The starting design was a nanobody (VHH) of 119 residues, modelled against a bacterial ArsR family transcriptional regulator.

Target sequence: MNTRNMILICKALSDTKRLEIVQILSDGEKCGCKILDKFNITQPTLSHHMKILVDCGLVNDRKEGKWHHYSLNKKVIREASSFIEALGK

Starting nanobody: QWQLVESGGGLVQAGGSLRLSCTASGFTEGILAMGWYRQTAGNEREWVAFINIFGDTNYADSVKGRFTISRDNAKNTVYLQMNSLKPEDTAVYYCAARTLEDDDLPEYWGQGTPVTVSS

Every structure here, and every gain, loss or tie in binding, was computed rather than measured. Residues are numbered sequentially along each chain, not by an antibody scheme, and substitutions always refer to the binder.

All three CDR loops met the target, converging on its D55. In CDR1, L32 lay against target L8, D55 and C56, A33 touched target D55, and E29 formed a salt bridge with target K11. In CDR2, N52 hydrogen-bonded to the backbone of target V54, while I53 and F54 covered the surface around target C56. In CDR3, R98 paired with target D55, L100 and L105 rested on target I52, and D103 reached target D15 and R18.

## Mutant 1

The first mutant combined T99V, D103N and P106Y in CDR3. Of the old residues, only D103 had steady contacts: it formed a salt bridge with target R18 and hydrogen-bonded through its backbone to target H48, but sat near the like charge of target D15.

According to the structural model, these substitutions increased binding, and the mutant became the incumbent, the design on which further changes were made. N103 hydrogen-bonded to target D15 and R18. A neutral amide can engage an acid and a base without repelling either, which may explain the gain, although V99 and Y106 could have helped indirectly.

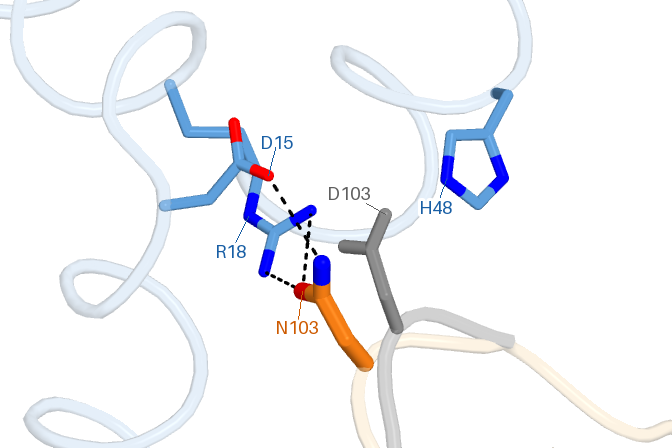
D103N beside target D15, R18 and H48, with the old side chain in gray, the new one in orange and target residues in blue. Each close-up shows one of several predicted models, with close polar atoms joined by dashes; only those that persist from model to model count as bonds in the text.

## Mutant 2

G30W, F54V and L100W changed one residue in each loop. G30 had grazed target L8, F54 had covered target M1, I9, C56, G57 and V76, and L100 had rested on target K11 and I52.

The variant behaved as a predicted binder about equivalent to the incumbent, and was not kept. W30 lay against target R4, I7 and L8, W100 retained the leucine's partners, and binder V54 reached only target G57 and V76. New hydrogen bonds joined the backbones of binder I53 and target D55, and binder D56 to target N73. Losing the binder's E29 salt bridge and N103 hydrogen bonds may have cancelled the gains.

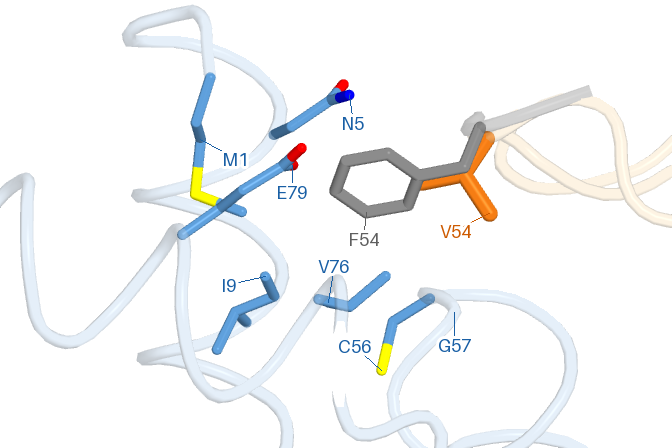
F54V among target M1, I9, C56, G57 and V76.

## Mutant 3

Next came I53R, N103S and L105V. I53 had nestled against target N5, L8 and C56, N103 had bridged target D15 and R18, and L105 had leaned on target K51 and I52.

The changes made predicted binding much weaker, and the incumbent stayed. The mutant could not be placed reliably, so its contacts were unknown. Putting a charge on a largely nonpolar patch while shortening CDR3 side chains plausibly loosened both loops.

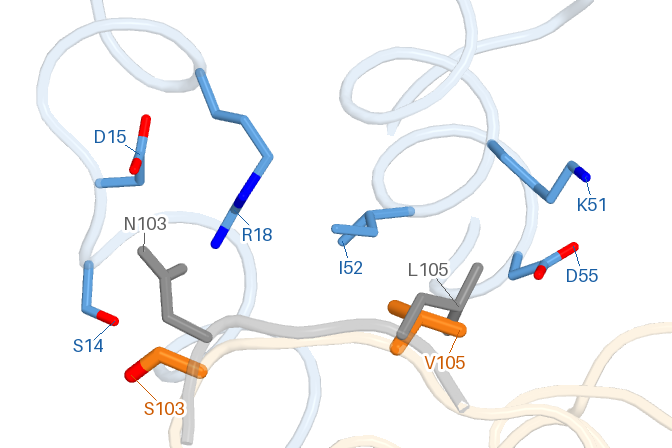
L105V and N103S, overlaid on the earlier pose, near target D15, R18, K51 and I52.

## Mutant 4

This mutant carried E29M, G30R and L100N. E29 had paired with target K11, G30 had brushed target L8, and L100 had touched target K11 and I52.

By the model's reckoning, the variant was a far weaker binder than the incumbent, with no dependable binding position. Removing an acid and adding arginine near target R4 and K11 may have created repulsion, and asparagine was probably a poor partner for target I52.

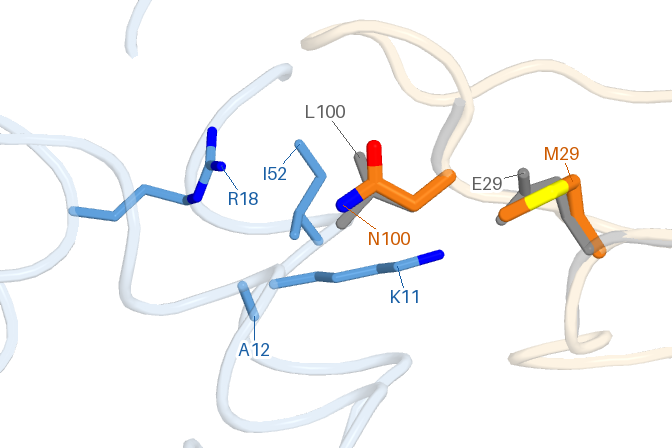
L100N and E29M, superimposed on the earlier pose, with target K11, A12, R18 and I52.

## Mutant 5

A33H, I53N and N103E were made together. A33 had sat against target D55, I53 against target N5, L8 and C56, and N103 had hydrogen-bonded to target D15 and R18.

According to the structural model, the set sharply decreased binding, and no trustworthy complex emerged. Histidine may have crowded a space suited to alanine, asparagine offered less nonpolar surface, and glutamate would have returned a negative charge to the neighbourhood of target D15.

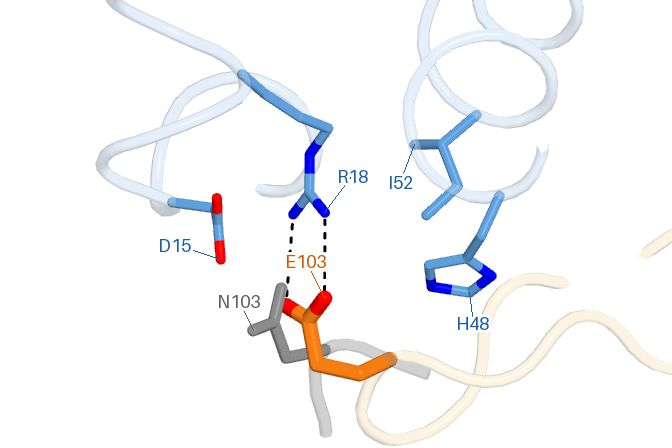
N103E with target D15, R18, H48 and I52.

## Mutant 6

Here the substitutions were D56E, L100D and N103R. Binder D56 had only skimmed target N73, whereas L100 had lain on target K11 and I52, and N103 had linked target D15 and R18.

In the prediction, the variant behaved as a severely compromised binder whose placement was uncertain. Aspartate is costly to bury against a residue like target I52, and arginine at 103 could have been repelled by target R18.

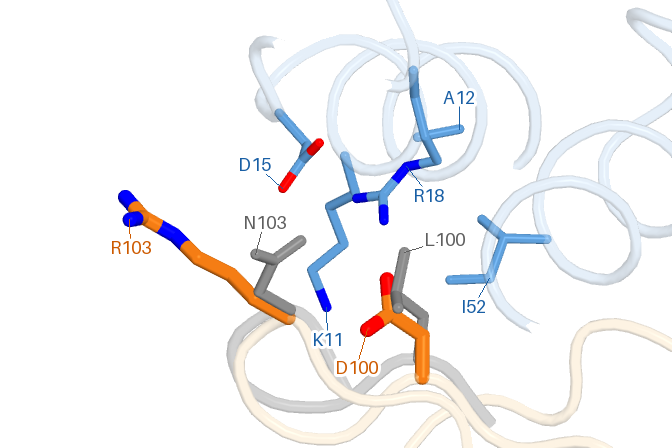
L100D and N103R near target K11, D15, R18 and I52.

## Mutant 7

L32Y, N58Q and R98W followed. L32 had fitted against target L8, D55 and C56, and N58 had hydrogen-bonded to target K63. R98 had formed a salt bridge with target D55 while lying along the similarly charged target K51.

These substitutions made computed binding far weaker and left the orientation unresolved. Tryptophan cannot replace a salt bridge, and the added rings may have been too bulky for the centre of the interface.

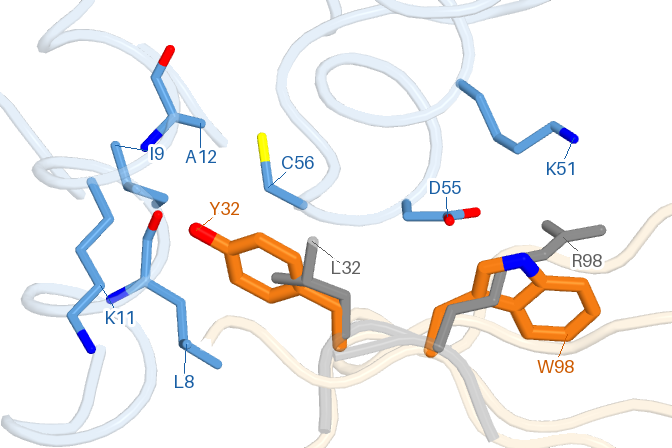
L32Y and R98W, placed on the earlier pose, with target L8, K51, D55 and C56.

## Mutant 8

This mutant brought together G30H, F54V, D56I and E101L. Binder G30 and D56 had lightly touched target L8 and N73, respectively. F54 had spread over target M1, I9, C56, G57 and V76, and E101 had no regular partner.

By the model's reckoning, the variant was a stronger binder than the incumbent, and replaced it. H30 hydrogen-bonded to target K11, which lost its salt bridge to binder E29. Binder V54 rested on target G57 and V76, I56 grazed target N60 and N73, and L101 made no steady contact. Elsewhere, the backbone of binder T28 bonded to target R4, L32 reached target I52, and R98 no longer held its charge close to that of target K51.

The backbone hydrogen bond between binder I53 and target D55 also appeared, as in mutant 2. Both mutants carried F54V, hinting that the smaller side chain let CDR2 settle closer, though it was never tested alone.

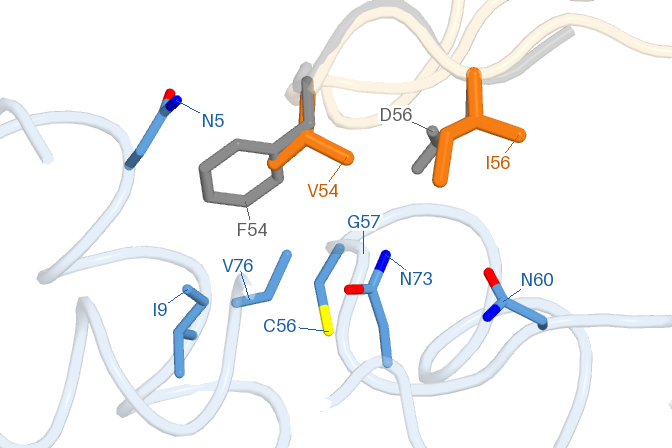
F54V and D56I with target G57, N60, N73 and V76.

## Mutant 9

G55L, T57P and N58K all fell in CDR2. Binder G55 and T57 had no lasting contacts, and N58 by then only brushed target K63.

The substitutions made predicted binding stronger, and all were carried forward in the new incumbent. K58 formed a salt bridge with D61, on a target strand, which was the likeliest source of the gain. L55 and P57 found no steady partners but may have shaped the loop.

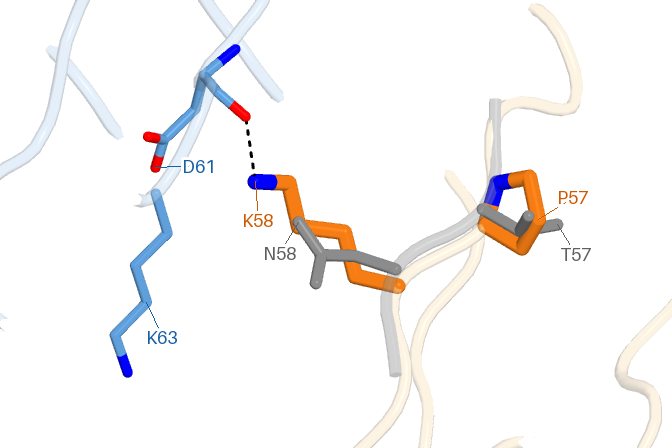
N58K and T57P with target D61 and K63.

## Mutant 10

The next set was N52D, I56T and R98G. N52 had touched target D55 and bonded to the backbone of target V54, and I56 had skimmed target N60 and N73. R98 had lain along target K51 and paired with target D55.

According to the structural model, the changes greatly decreased binding, leaving no reliable arrangement. The probable cause was electrostatic, since target D55 would have lost its positive partner and gained a negative neighbour.

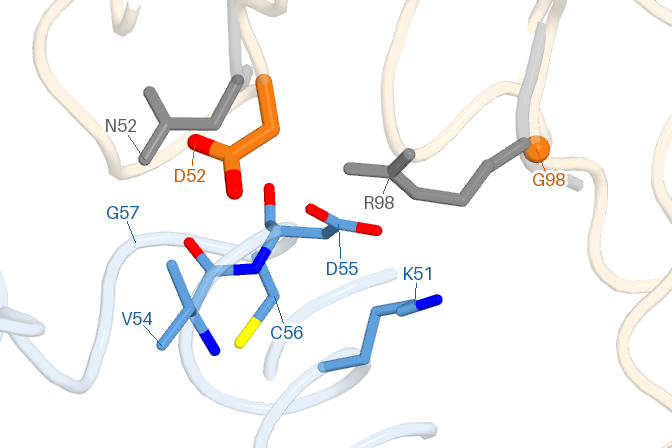
N52D and R98G, overlaid on the earlier pose, near target K51, V54 and D55.

## Mutant 11

H30Y, N52E and R98W were tried together. H30 had hydrogen-bonded to target K11, while N52 and R98 had both contacted target D55.

The variant behaved as a badly compromised binder in the model, which could not settle on a position for it. As in mutant 10, adding an acid beside target D55 while removing the arginine was a plausible explanation.

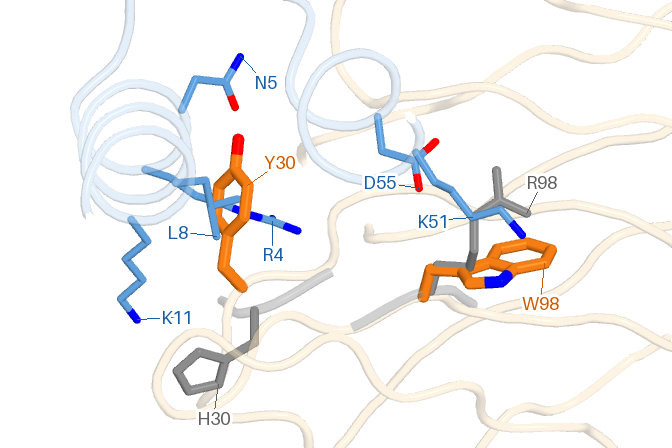
R98W and H30Y, set on the earlier pose, with target R4, K11, K51 and D55.

## Mutant 12

This mutant contained L32D, V54Q, K58M and R98Y. L32 had touched target L8, I52, D55 and C56, and binder V54 had touched target G57 and V76. K58 and R98 had paired with target D61 and D55, respectively.

The combination made modelled binding much weaker, without a credible complex to inspect. It removed the charges needed for those salt bridges and made nonpolar contact residues polar, so several causes were possible.

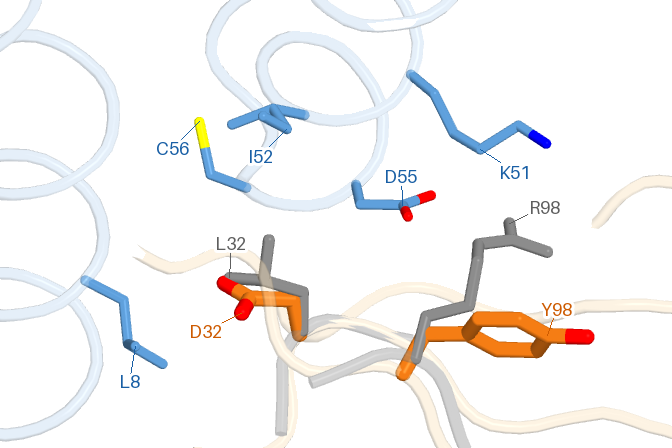
L32D and R98Y, superimposed on the earlier pose, among target L8, K51, I52, D55 and C56.

## Mutant 13

E29A, N52P, N103T and L105I spanned all three loops. E29 had grazed target R4 and L8, and L105 had rested on target K51 and I52. N52 had hydrogen-bonded to the target's V54 backbone, and N103 to target D15 and R18.

By the model's reckoning, the variant was a much weaker binder than the incumbent, and its contacts could not be assigned. Proline lacks asparagine's hydrogen-bonding amide and may have distorted CDR2. Threonine and isoleucine, which branch near the backbone, may have fitted CDR3 poorly.

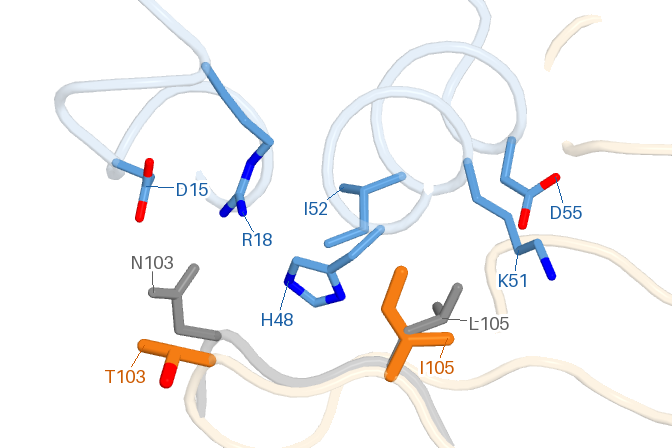
L105I and N103T, placed on the earlier pose, beside target D15, R18, K51 and I52.

## Mutant 14

R98Y, L100T, N103F and L105I all lay in CDR3. R98 had paired with target D55, both leucines had touched target I52, and N103 had bridged target D15 and R18.

According to the structural model, this set decreased binding steeply and gave no convincing placement. The aromatic rings presumably could not reproduce the polar network, and threonine offered less nonpolar surface than leucine.

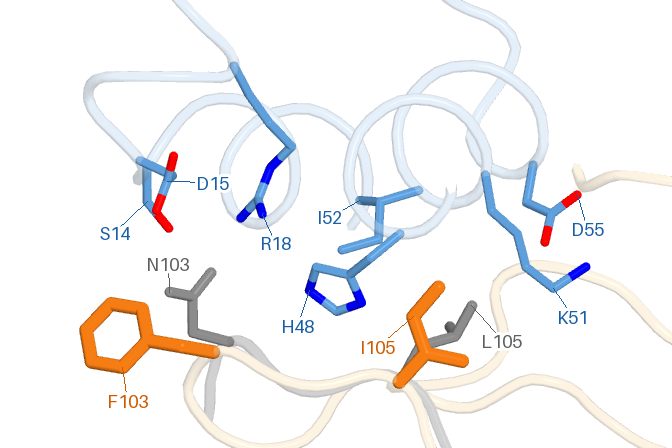
N103F and L105I with target D15, R18, H48, K51 and I52.

## Mutant 15

The substitutions here were H30V, I53L and K58H. H30 had bonded to target K11, and K58 had paired with target D61. I53 had touched target N5, L8 and C56 and shared a backbone hydrogen bond with target D55.

The variant behaved as a compromised binder in the prediction, though less severely than mutant 14. L53 kept the isoleucine's contacts. V30 touched target R4 and L8 in place of the bond to K11, and H58 merely brushed target V54 and D61. Binder T28 lost its bond to target R4, and L32 its contact with target I52. The missing polar interactions probably outweighed any relief from binder R71 no longer sitting near the like charge of target R4.

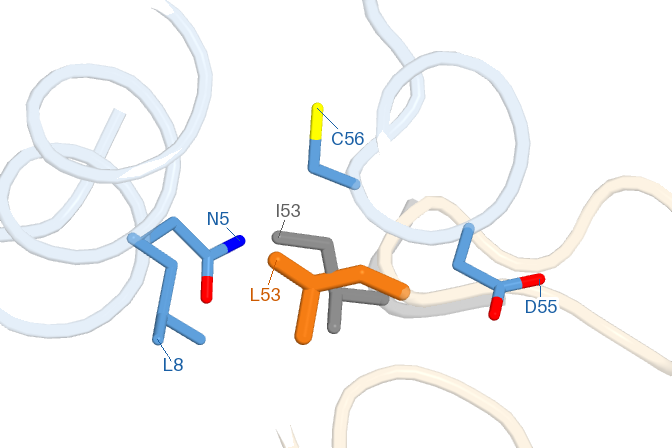
I53L against target N5, L8, D55 and C56.

## Mutant 16

I31L, A33S and N52D came next. I31 had lightly touched target R4 and L8. A33 and N52 had both sat against target D55, with N52 also bonding to the backbone of target V54.

The changes made predicted binding far weaker. L31 grazed target L8, and S33 gained a hydrogen bond to target D55. D52 stayed against that acid but lost the backbone bond, and the binder's K58 salt bridge disappeared, as did contacts with target I52 and G57. Aspartate was the leading suspect: although shaped like asparagine, it cannot donate a hydrogen bond to a backbone carbonyl and would repel target D55.

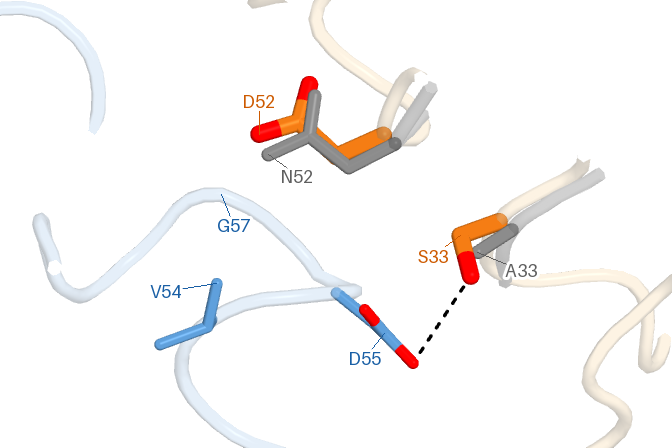
N52D and A33S beside target V54, D55 and G57.

## Mutant 17

This mutant combined L101E, N103D, L105G and Y106P. N103 had bonded to target D15 and R18, and L105 had covered target K51 and I52. L101 and Y106 had no steady partners.

By the model's reckoning, the variant was a far weaker binder than the incumbent and had no well-defined position. E101, D103 and P106 had all been accommodated in the starting design, so suspicion fell on L105G, which removed a nonpolar side chain and probably loosened the loop. The reversions may have added to the loss.

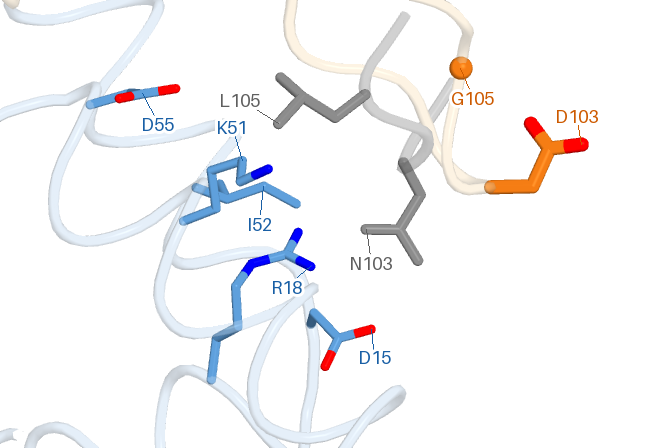
N103D and L105G, overlaid on the earlier pose, with target D15, R18, K51 and I52.

## Mutant 18

L100D, N103D and L105V were made together. L100 had lain against target K11 and I52, L105 against target K51 and I52, and N103 had linked target D15 and R18.

According to the structural model, the substitutions greatly decreased binding. D100 formed a salt bridge with target K11 but left target I52, D103 only skimmed target K11, and V105 retained just target I52. Binder H30 lost its hydrogen bond, and L32 its contact with target I52. The new ion pair apparently could not repay the lost packing and hydrogen bonds.

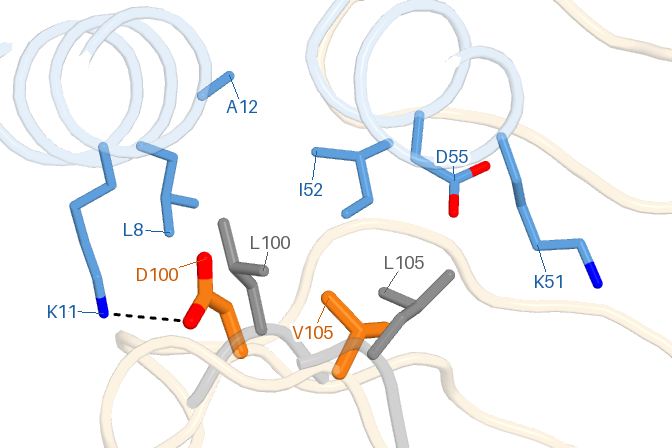
L100D and L105V near target K11, A12, K51 and I52.

## Mutant 19

This mutant carried E29V, V54Y, I56T and N103K. E29 had brushed target R4 and L8, and I56 target N60 and N73. Binder V54 had rested on target G57 and V76, and N103 had bonded to target D15 and R18.

In the model, the variant behaved as a heavily compromised binder, and the incumbent stood. V29 touched target R4, Y54 kept only target V76, and T56 had no steady contact. K103 bonded to the backbone of target S14 instead of the asparagine's partners, an exchange that likely contributed to the drop.

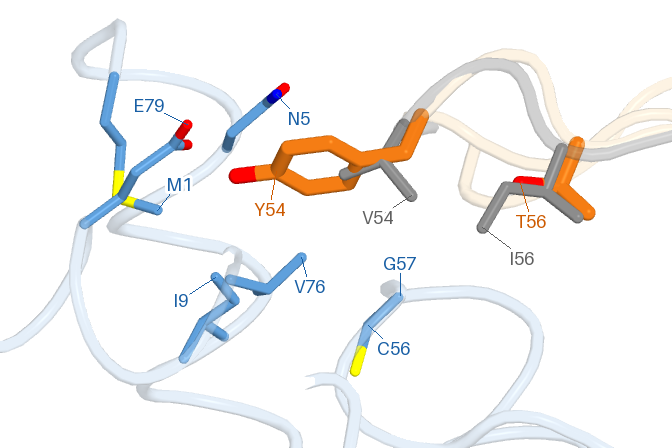
V54Y and I56T with target M1, I9, G57, V76 and E79.

## The resulting design

Mutant 9 was the best design overall: QWQLVESGGGLVQAGGSLRLSCTASGFTEHILAMGWYRQTAGNEREWVAFINIVLIPKYADSVKGRFTISRDNAKNTVYLQMNSLKPEDTAVYYCAARVLLDNDLYEYWGQGTPVTVSS

It carried G30H, F54V, G55L, D56I, T57P, N58K, T99V, E101L, D103N and P106Y. It was predicted to bind far better than the starting design, with moderate confidence in the modelled interface. Outside the loops, the binder's N73 backbone and N76 hydrogen-bonded to target R4, although binder R71 held a like charge nearby.

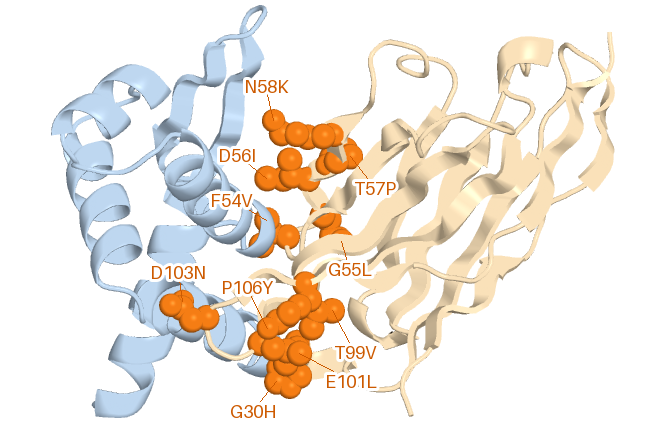
The whole final complex, with the target in pale blue, the binder in pale orange and side chains that differ from the start as orange spheres.

Because substitutions always came in groups, the preferences at individual positions remained inferences. At the centre, the predictions favored surrounding target D55 with a positive R98, a neutral hydrogen-bond donor at N52 and a small A33. Around these, they favored aliphatic side chains at binder L32, I53, L100 and L105, covering target L8, I52 and C56 and the hydrocarbon stems of target K11 and K51. At the edges, they favored a neutral amide at binder 103 for target D15 and R18, histidine at 30 for target K11, and lysine at 58 for target D61. A compact valine sufficed at binder 54.

The predictions went against mutants that put acids at binder 32, 52 or 100, replaced R98, made I53 polar, shortened L105, or exchanged N103 for a charge of either sign. They favored adding polar contacts at the rim while preserving the nonpolar patch and the network around target D55.